User: Which surface of Acinetobacter baumannii translation initiation factor IF-3 does this 93-residue minibinder cover?

Target: MKQPDRNQQQGAKSNRPAINDEIRAKEVRLVGADGEQKGIVSLNEALRAAEDADLDLVEIVANAEPPVCKIMDYNKHLFDLKQKQKDAKKKQHQVQVKEIKLRPATDVGDYQVKLRAILKFLEEGNKVKITLRFRGREMAHQQLGLAQLQKIEADVAELGVVEQAPKMEGRQMGMLLGPKKKK

Starting binder: DARVRRALRRLEELYDLADRYFDRLLRRLRRRGASRRAIAAARRAYNRYYDIMSDFEDYLNAMDEVDAETQDIMLRAIFYRIRVYERRFRRPS

Reply: It spans a basic patch around target K101, R133 and R135, an acidic patch including D21, E22 and D54, and a helix bearing N75, L78, F79 and K82. Every structure and outcome here is computed, judged by how a predicted interface scores, with nothing measured in a lab. Each trial changes the baseline, meaning the best binder so far.

User: What does R81M in helix 3 do?

Reply: Predicted affinity falls sharply. The arginine lies against target D54 and L55, hydrogen-bonds to the D54 backbone and forms a salt bridge with D56. With methionine, the binder cannot be placed reliably, which suggests that this positive charge and its hydrogen bonding help anchor it.

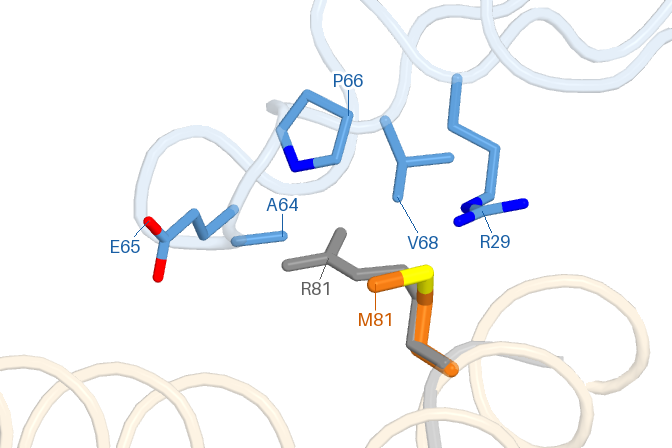
R81M near target R29, A64, E65, P66 and V68, with the old binder overlaid on the new pose, the old side chain gray, the new one orange and target residues blue. These views use one predicted model apiece and draw its polar contacts as dashes; the text counts only contacts that most of the models share.

User: And V66E, in the loop before helix 3?

Reply: It underperforms in silico. Valine's contact with target K82 becomes a salt bridge, but the pose shifts: binder Y59 and A62 leave target F79, and binder T70 leaves target L78. The new charge pair probably cannot repay that lost nonpolar contact.

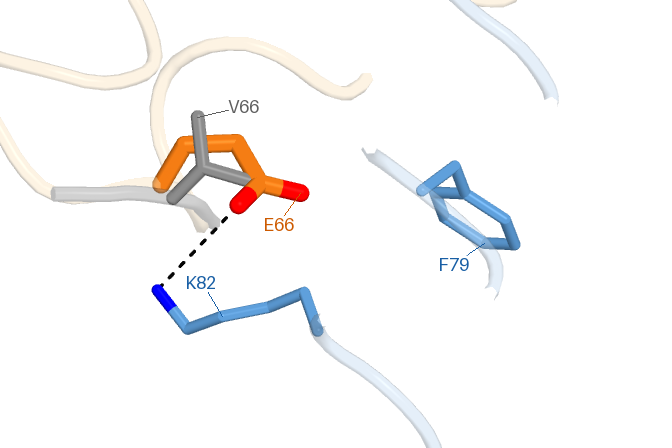
V66E beside target F79 and K82, with the old binder overlaid on the new pose.

User: What about E12D+N47D, in helices 1 and 2?

Reply: The pair scores about level with the baseline and is not kept. Binder D12 retains the salt bridge to target R133 and adds one to R171, while position 47 has no stable partner before or after. Lost contacts with target L78 and F79 may offset the gain.

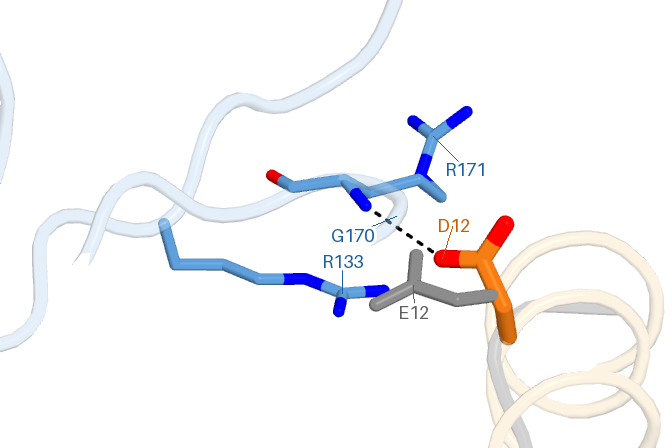
E12D beside target R133, G170 and R171, with the old binder overlaid on the new pose.

User: How does S54W in helix 2 fare?

Reply: It is slightly inferior by the score. Serine only grazes target K101 and R133, whereas tryptophan rests against both and T131. Elsewhere, binder Y59 loses target K76 and binder V66 loses target K82, so accommodating the ring may disturb the fit along the target helix.

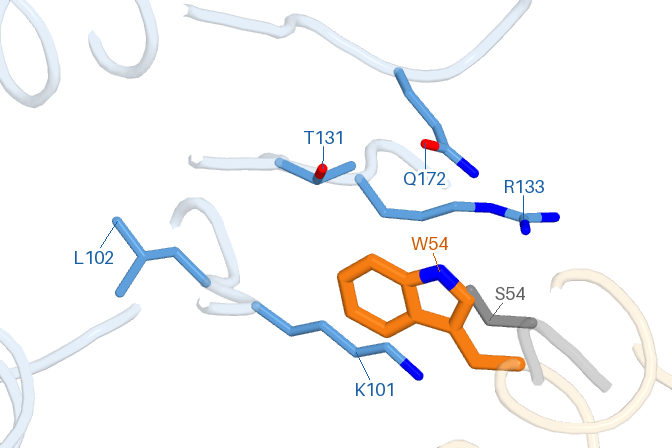
S54W among target K101, L102, T131, R133 and Q172.

User: What happens with E69D in helix 3?

Reply: Predicted affinity rises slightly, and this becomes the baseline. Glutamate only brushes target S14 and R16, and the shorter aspartate has no consistent partner. The benefit may be indirect, since binder N47 now meets target R103 and binder T70 reaches target K82.

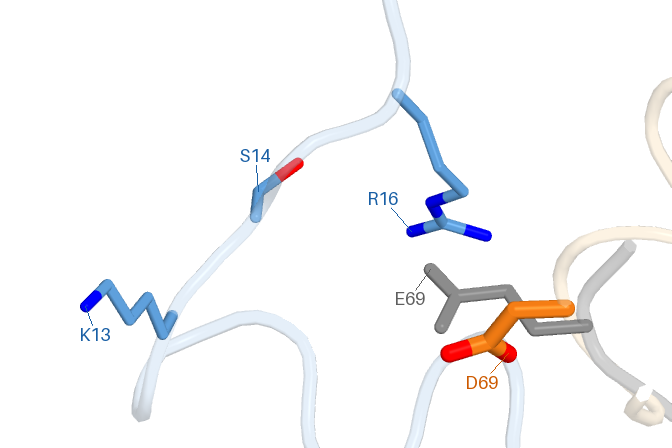
E69D near target K13, S14 and R16.

User: And L26F in helix 1?

Reply: Predicted affinity is essentially unchanged, so leucine stays. Neither side chain makes lasting contact with the target. Binder T70 trades target K82 for a hydrogen bond to R16, with no evident net effect.

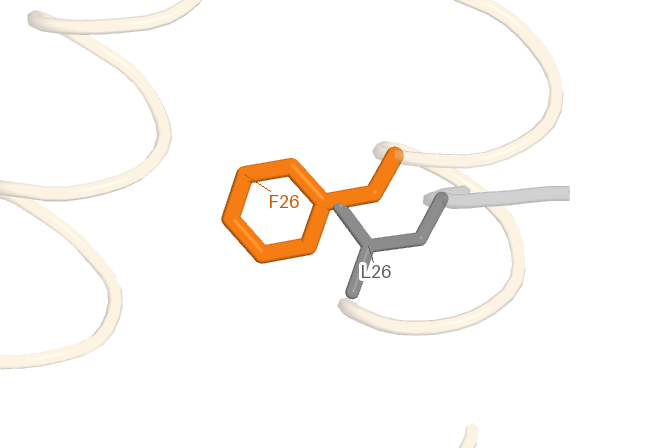
L26F, with no target residue close enough to draw.

User: What does S54E do?

Reply: It ties with the baseline, more or less, and is set aside. Serine's backbone hydrogen bond with target K101 gives way to one with R133, plus a salt bridge to R135. An acid suits this basic patch, but binder N47 loses target R103 and binder D55 approaches the like-charged target D73, perhaps cancelling the benefit.

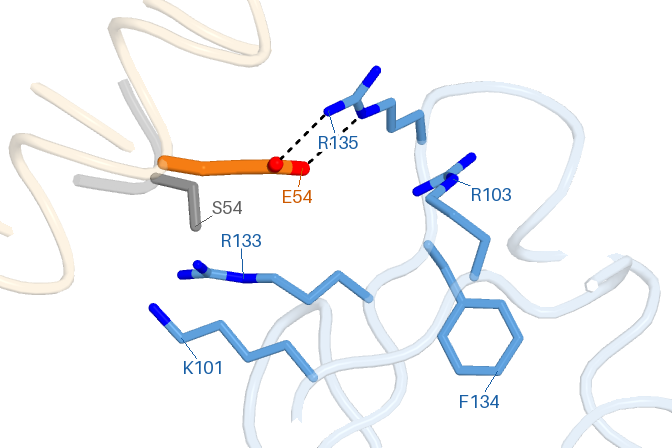
S54E among target K101, R103, R133, F134 and R135.

User: How about I73A in helix 3?

Reply: It outperforms the baseline in silico by a wide margin and is carried forward with E69D. Isoleucine touches target R16, Y74 and L78, while alanine keeps only R16. Binder D69 now settles against that arginine and forms a salt bridge. Plausibly the branched side chain crowds this spot, and trimming it lets the charges meet.

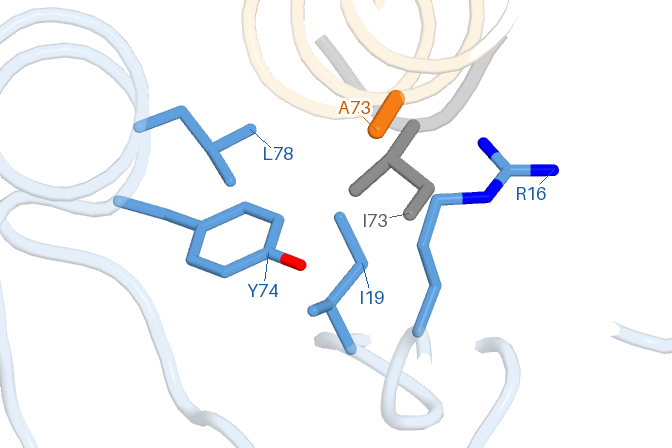
I73A facing target R16, I19, Y74 and L78.

User: What about its neighbor, M74L?

Reply: Predicted affinity falls. Leucine touches the same target residues as methionine, N75, L78 and F79, and adds a backbone hydrogen bond with N75, though binder D69 sits less snugly against target R16. The contacts explain little here; flexible, unbranched methionine may simply fit better.

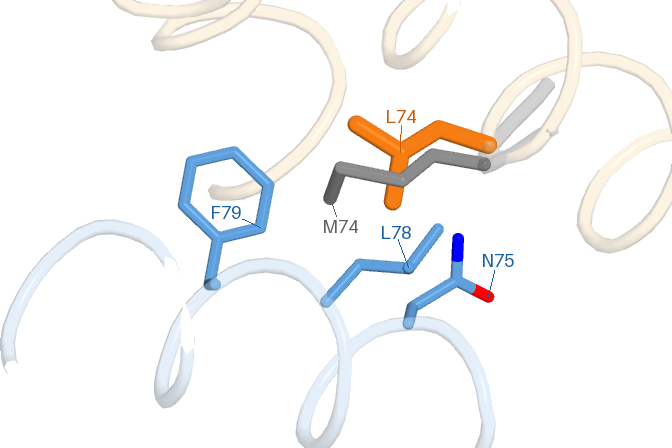
M74L against target N75, L78 and F79.

User: And Y59Q+R81H, in helices 2 and 3?

Reply: That design is far inferior by the score. Tyrosine spreads across target N75, K76 and F79, whereas glutamine offers only a hydrogen bond to N75. Histidine touches target L55 and hydrogen-bonds to D56, but gives up arginine's hold on the D54 backbone. Losing either the aromatic surface or the long cation could matter, and this trial cannot separate them.

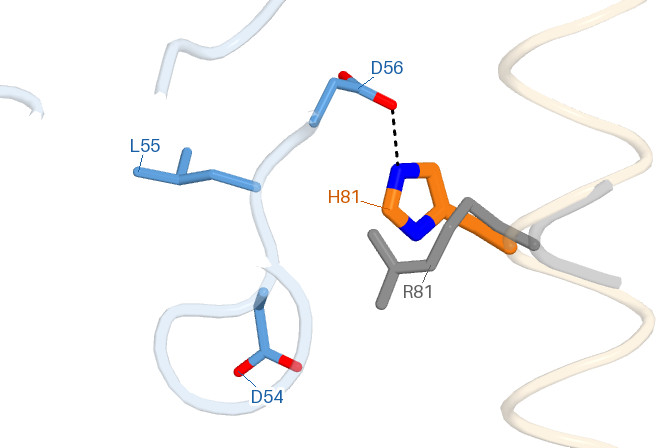
R81H beside target D54, L55 and D56.

User: What does E12D do alone?

Reply: Predicted affinity holds steady, and the baseline stands. In this baseline the glutamate forms a salt bridge with target R171, and aspartate substitutes a backbone hydrogen bond with the same residue. That particular charge pair therefore seems dispensable.

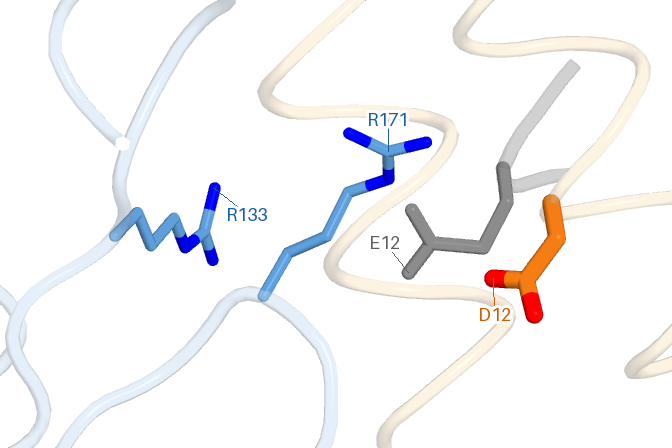
E12D near target R133 and R171.

User: How does Y85K in helix 3 turn out?

Reply: The lysine underperforms in silico. Tyrosine's hydrogen bond to target D54 becomes a salt bridge, but binder D69 loses target R16 and binder Y80 loses its hydrogen bond to target E51. The rigid ring may seat helix 3 better than a flexible chain does, even one of complementary charge.

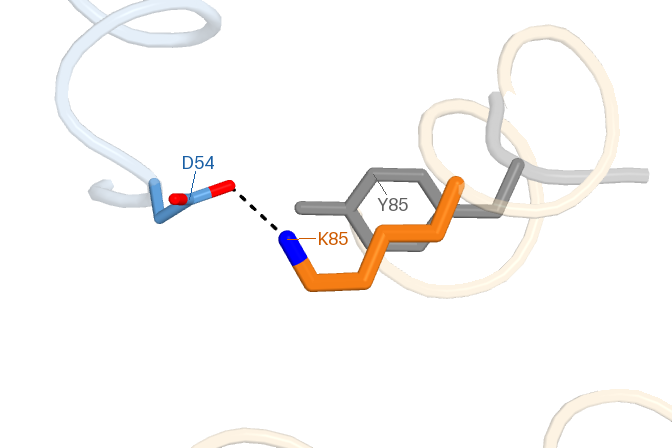
Y85K beside target D54.

User: And M53I in helix 2?

Reply: The score hardly moves, so methionine remains. Neither residue engages the target steadily. Other contacts reshuffle, apparently in balance: binder Y49 gains target D54, for example, while binder R83 loses its salt bridge to target D21.

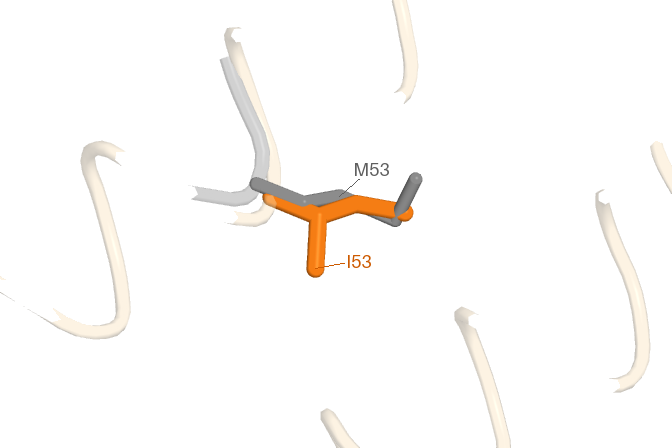
M53I, with no target residue near enough to show.

User: What about D19Y in helix 1?

Reply: It performs much like the baseline in silico and is not adopted. Aspartate by now only skims target R135 and G136, while tyrosine leans on R137. Aromatic rings can pair well with arginine, but binder D69 and A73 both lose target R16, which may erase any advantage.

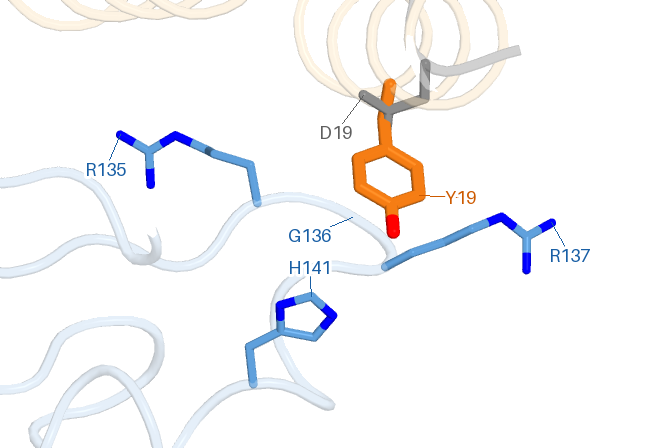
D19Y near target R135, G136, R137 and H141.

User: What happens with D67E, in the loop before helix 3?

Reply: Predicted affinity stays about the same, and aspartate is retained. Both acids form a salt bridge with target K82, and the longer glutamate also lies along it. The pose shifts, but preserving the charge pair may be enough here.

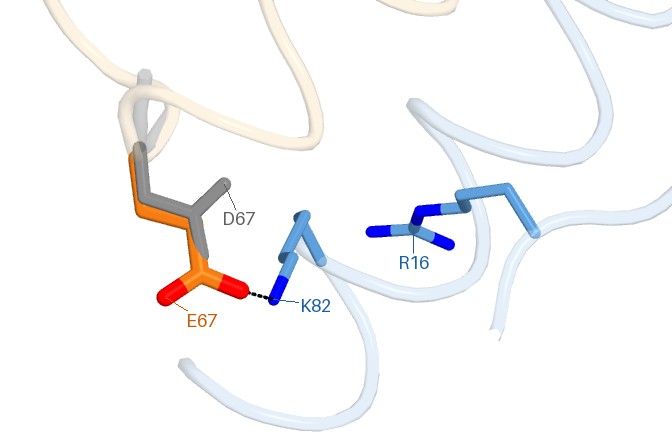
D67E with target R16 and K82, with the old binder overlaid on the new pose.

User: And E12R+Y15F, both in helix 1?

Reply: The pair is slightly superior by the score and joins the baseline. Position 12 gives up its salt bridge to target R171 and has no regular partner, while the ring at 15 moves from target R133 to R171. Binder D51 gains a salt bridge and a backbone hydrogen bond with target R133. This rearrangement may explain the gain, but neither change can be credited alone.

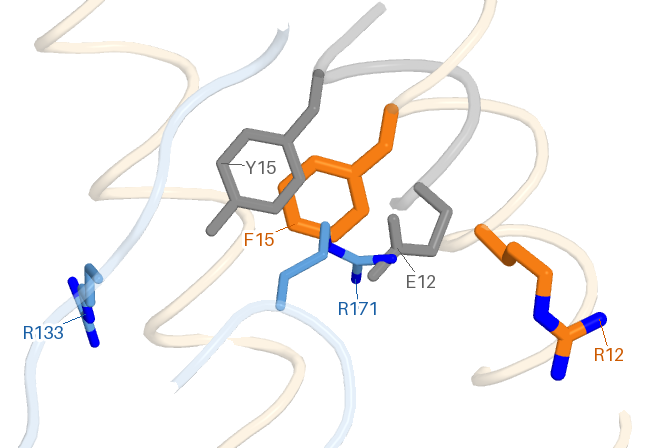
E12R+Y15F beside target R133 and R171.

User: What does S54F do?

Reply: Predicted affinity falls. Serine contacts target R133, and phenylalanine extends that to R171 and Q172. However, binder D51 loses its bonds to target R133, and binder D58 its hydrogen bond to target Q172. As with tryptophan, a bulky ring seems to gain contacts at the expense of more useful ones.

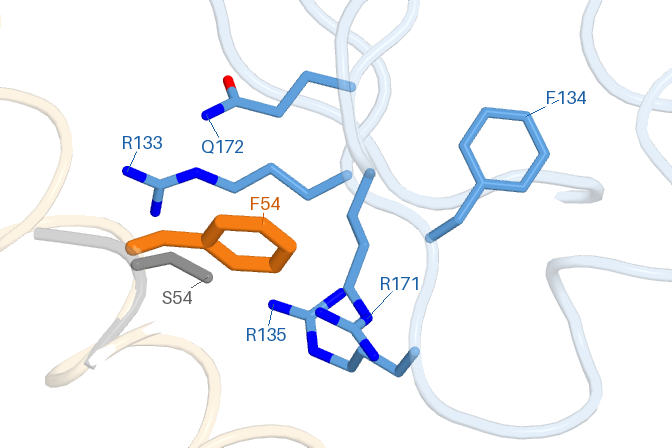
S54F among target R133, F134, R135, R171 and Q172.

User: Which design comes out best overall?

Reply: The one carrying E12R+Y15F+E69D+I73A. It is far superior to the start by the score, and its interface is confidently predicted. I73A supplies the largest step.

Final binder: DARVRRALRRLRELFDLADRYFDRLLRRLRRRGASRRAIAAARRAYNRYYDIMSDFEDYLNAMDEVDADTQDAMLRAIFYRIRVYERRFRRPS

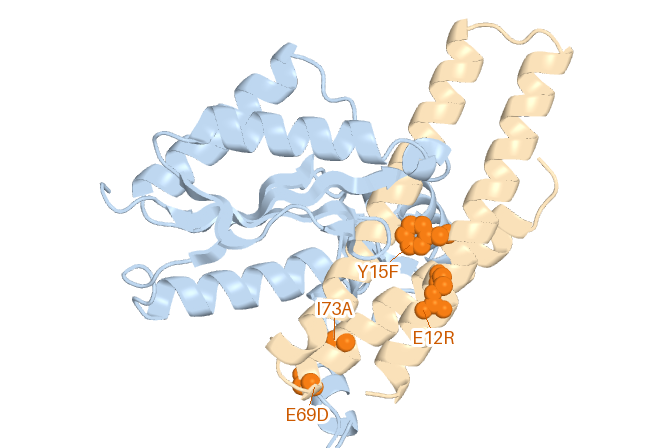
The whole final complex, with the target pale blue, the binder pale orange and the side chains of E12R+Y15F+E69D+I73A as orange spheres.

User: So what does this target want from a binder?

Reply: At the acidic patch, the predictions favor arginine at binder position 81, reaching the backbone of target D54, and tyrosine at 85, hydrogen-bonding to the same residue. Binder R48, R76, R83 and R88 add salt bridges. At the basic patch, binder acids D23, D51, D55 and D58 meet target K101, R133, R135 and R137 between them, while the rings of binder F15 and Y50 lie against arginines. These supporting positions are not tested individually.

Along the target helix, the predictions favor nonpolar contact, with methionine at binder 74, valine at 66 and probably tyrosine at 59. They also favor a small residue at binder 73, alongside an aspartate at 69 that can reach target R16.

They argue against replacing binder R81, putting large aromatics at 54, branching at 73 or 74, and trading V66 or Y85 for a charged residue to gain a salt bridge. An added contact appears to help only when the rest of the interface stays seated.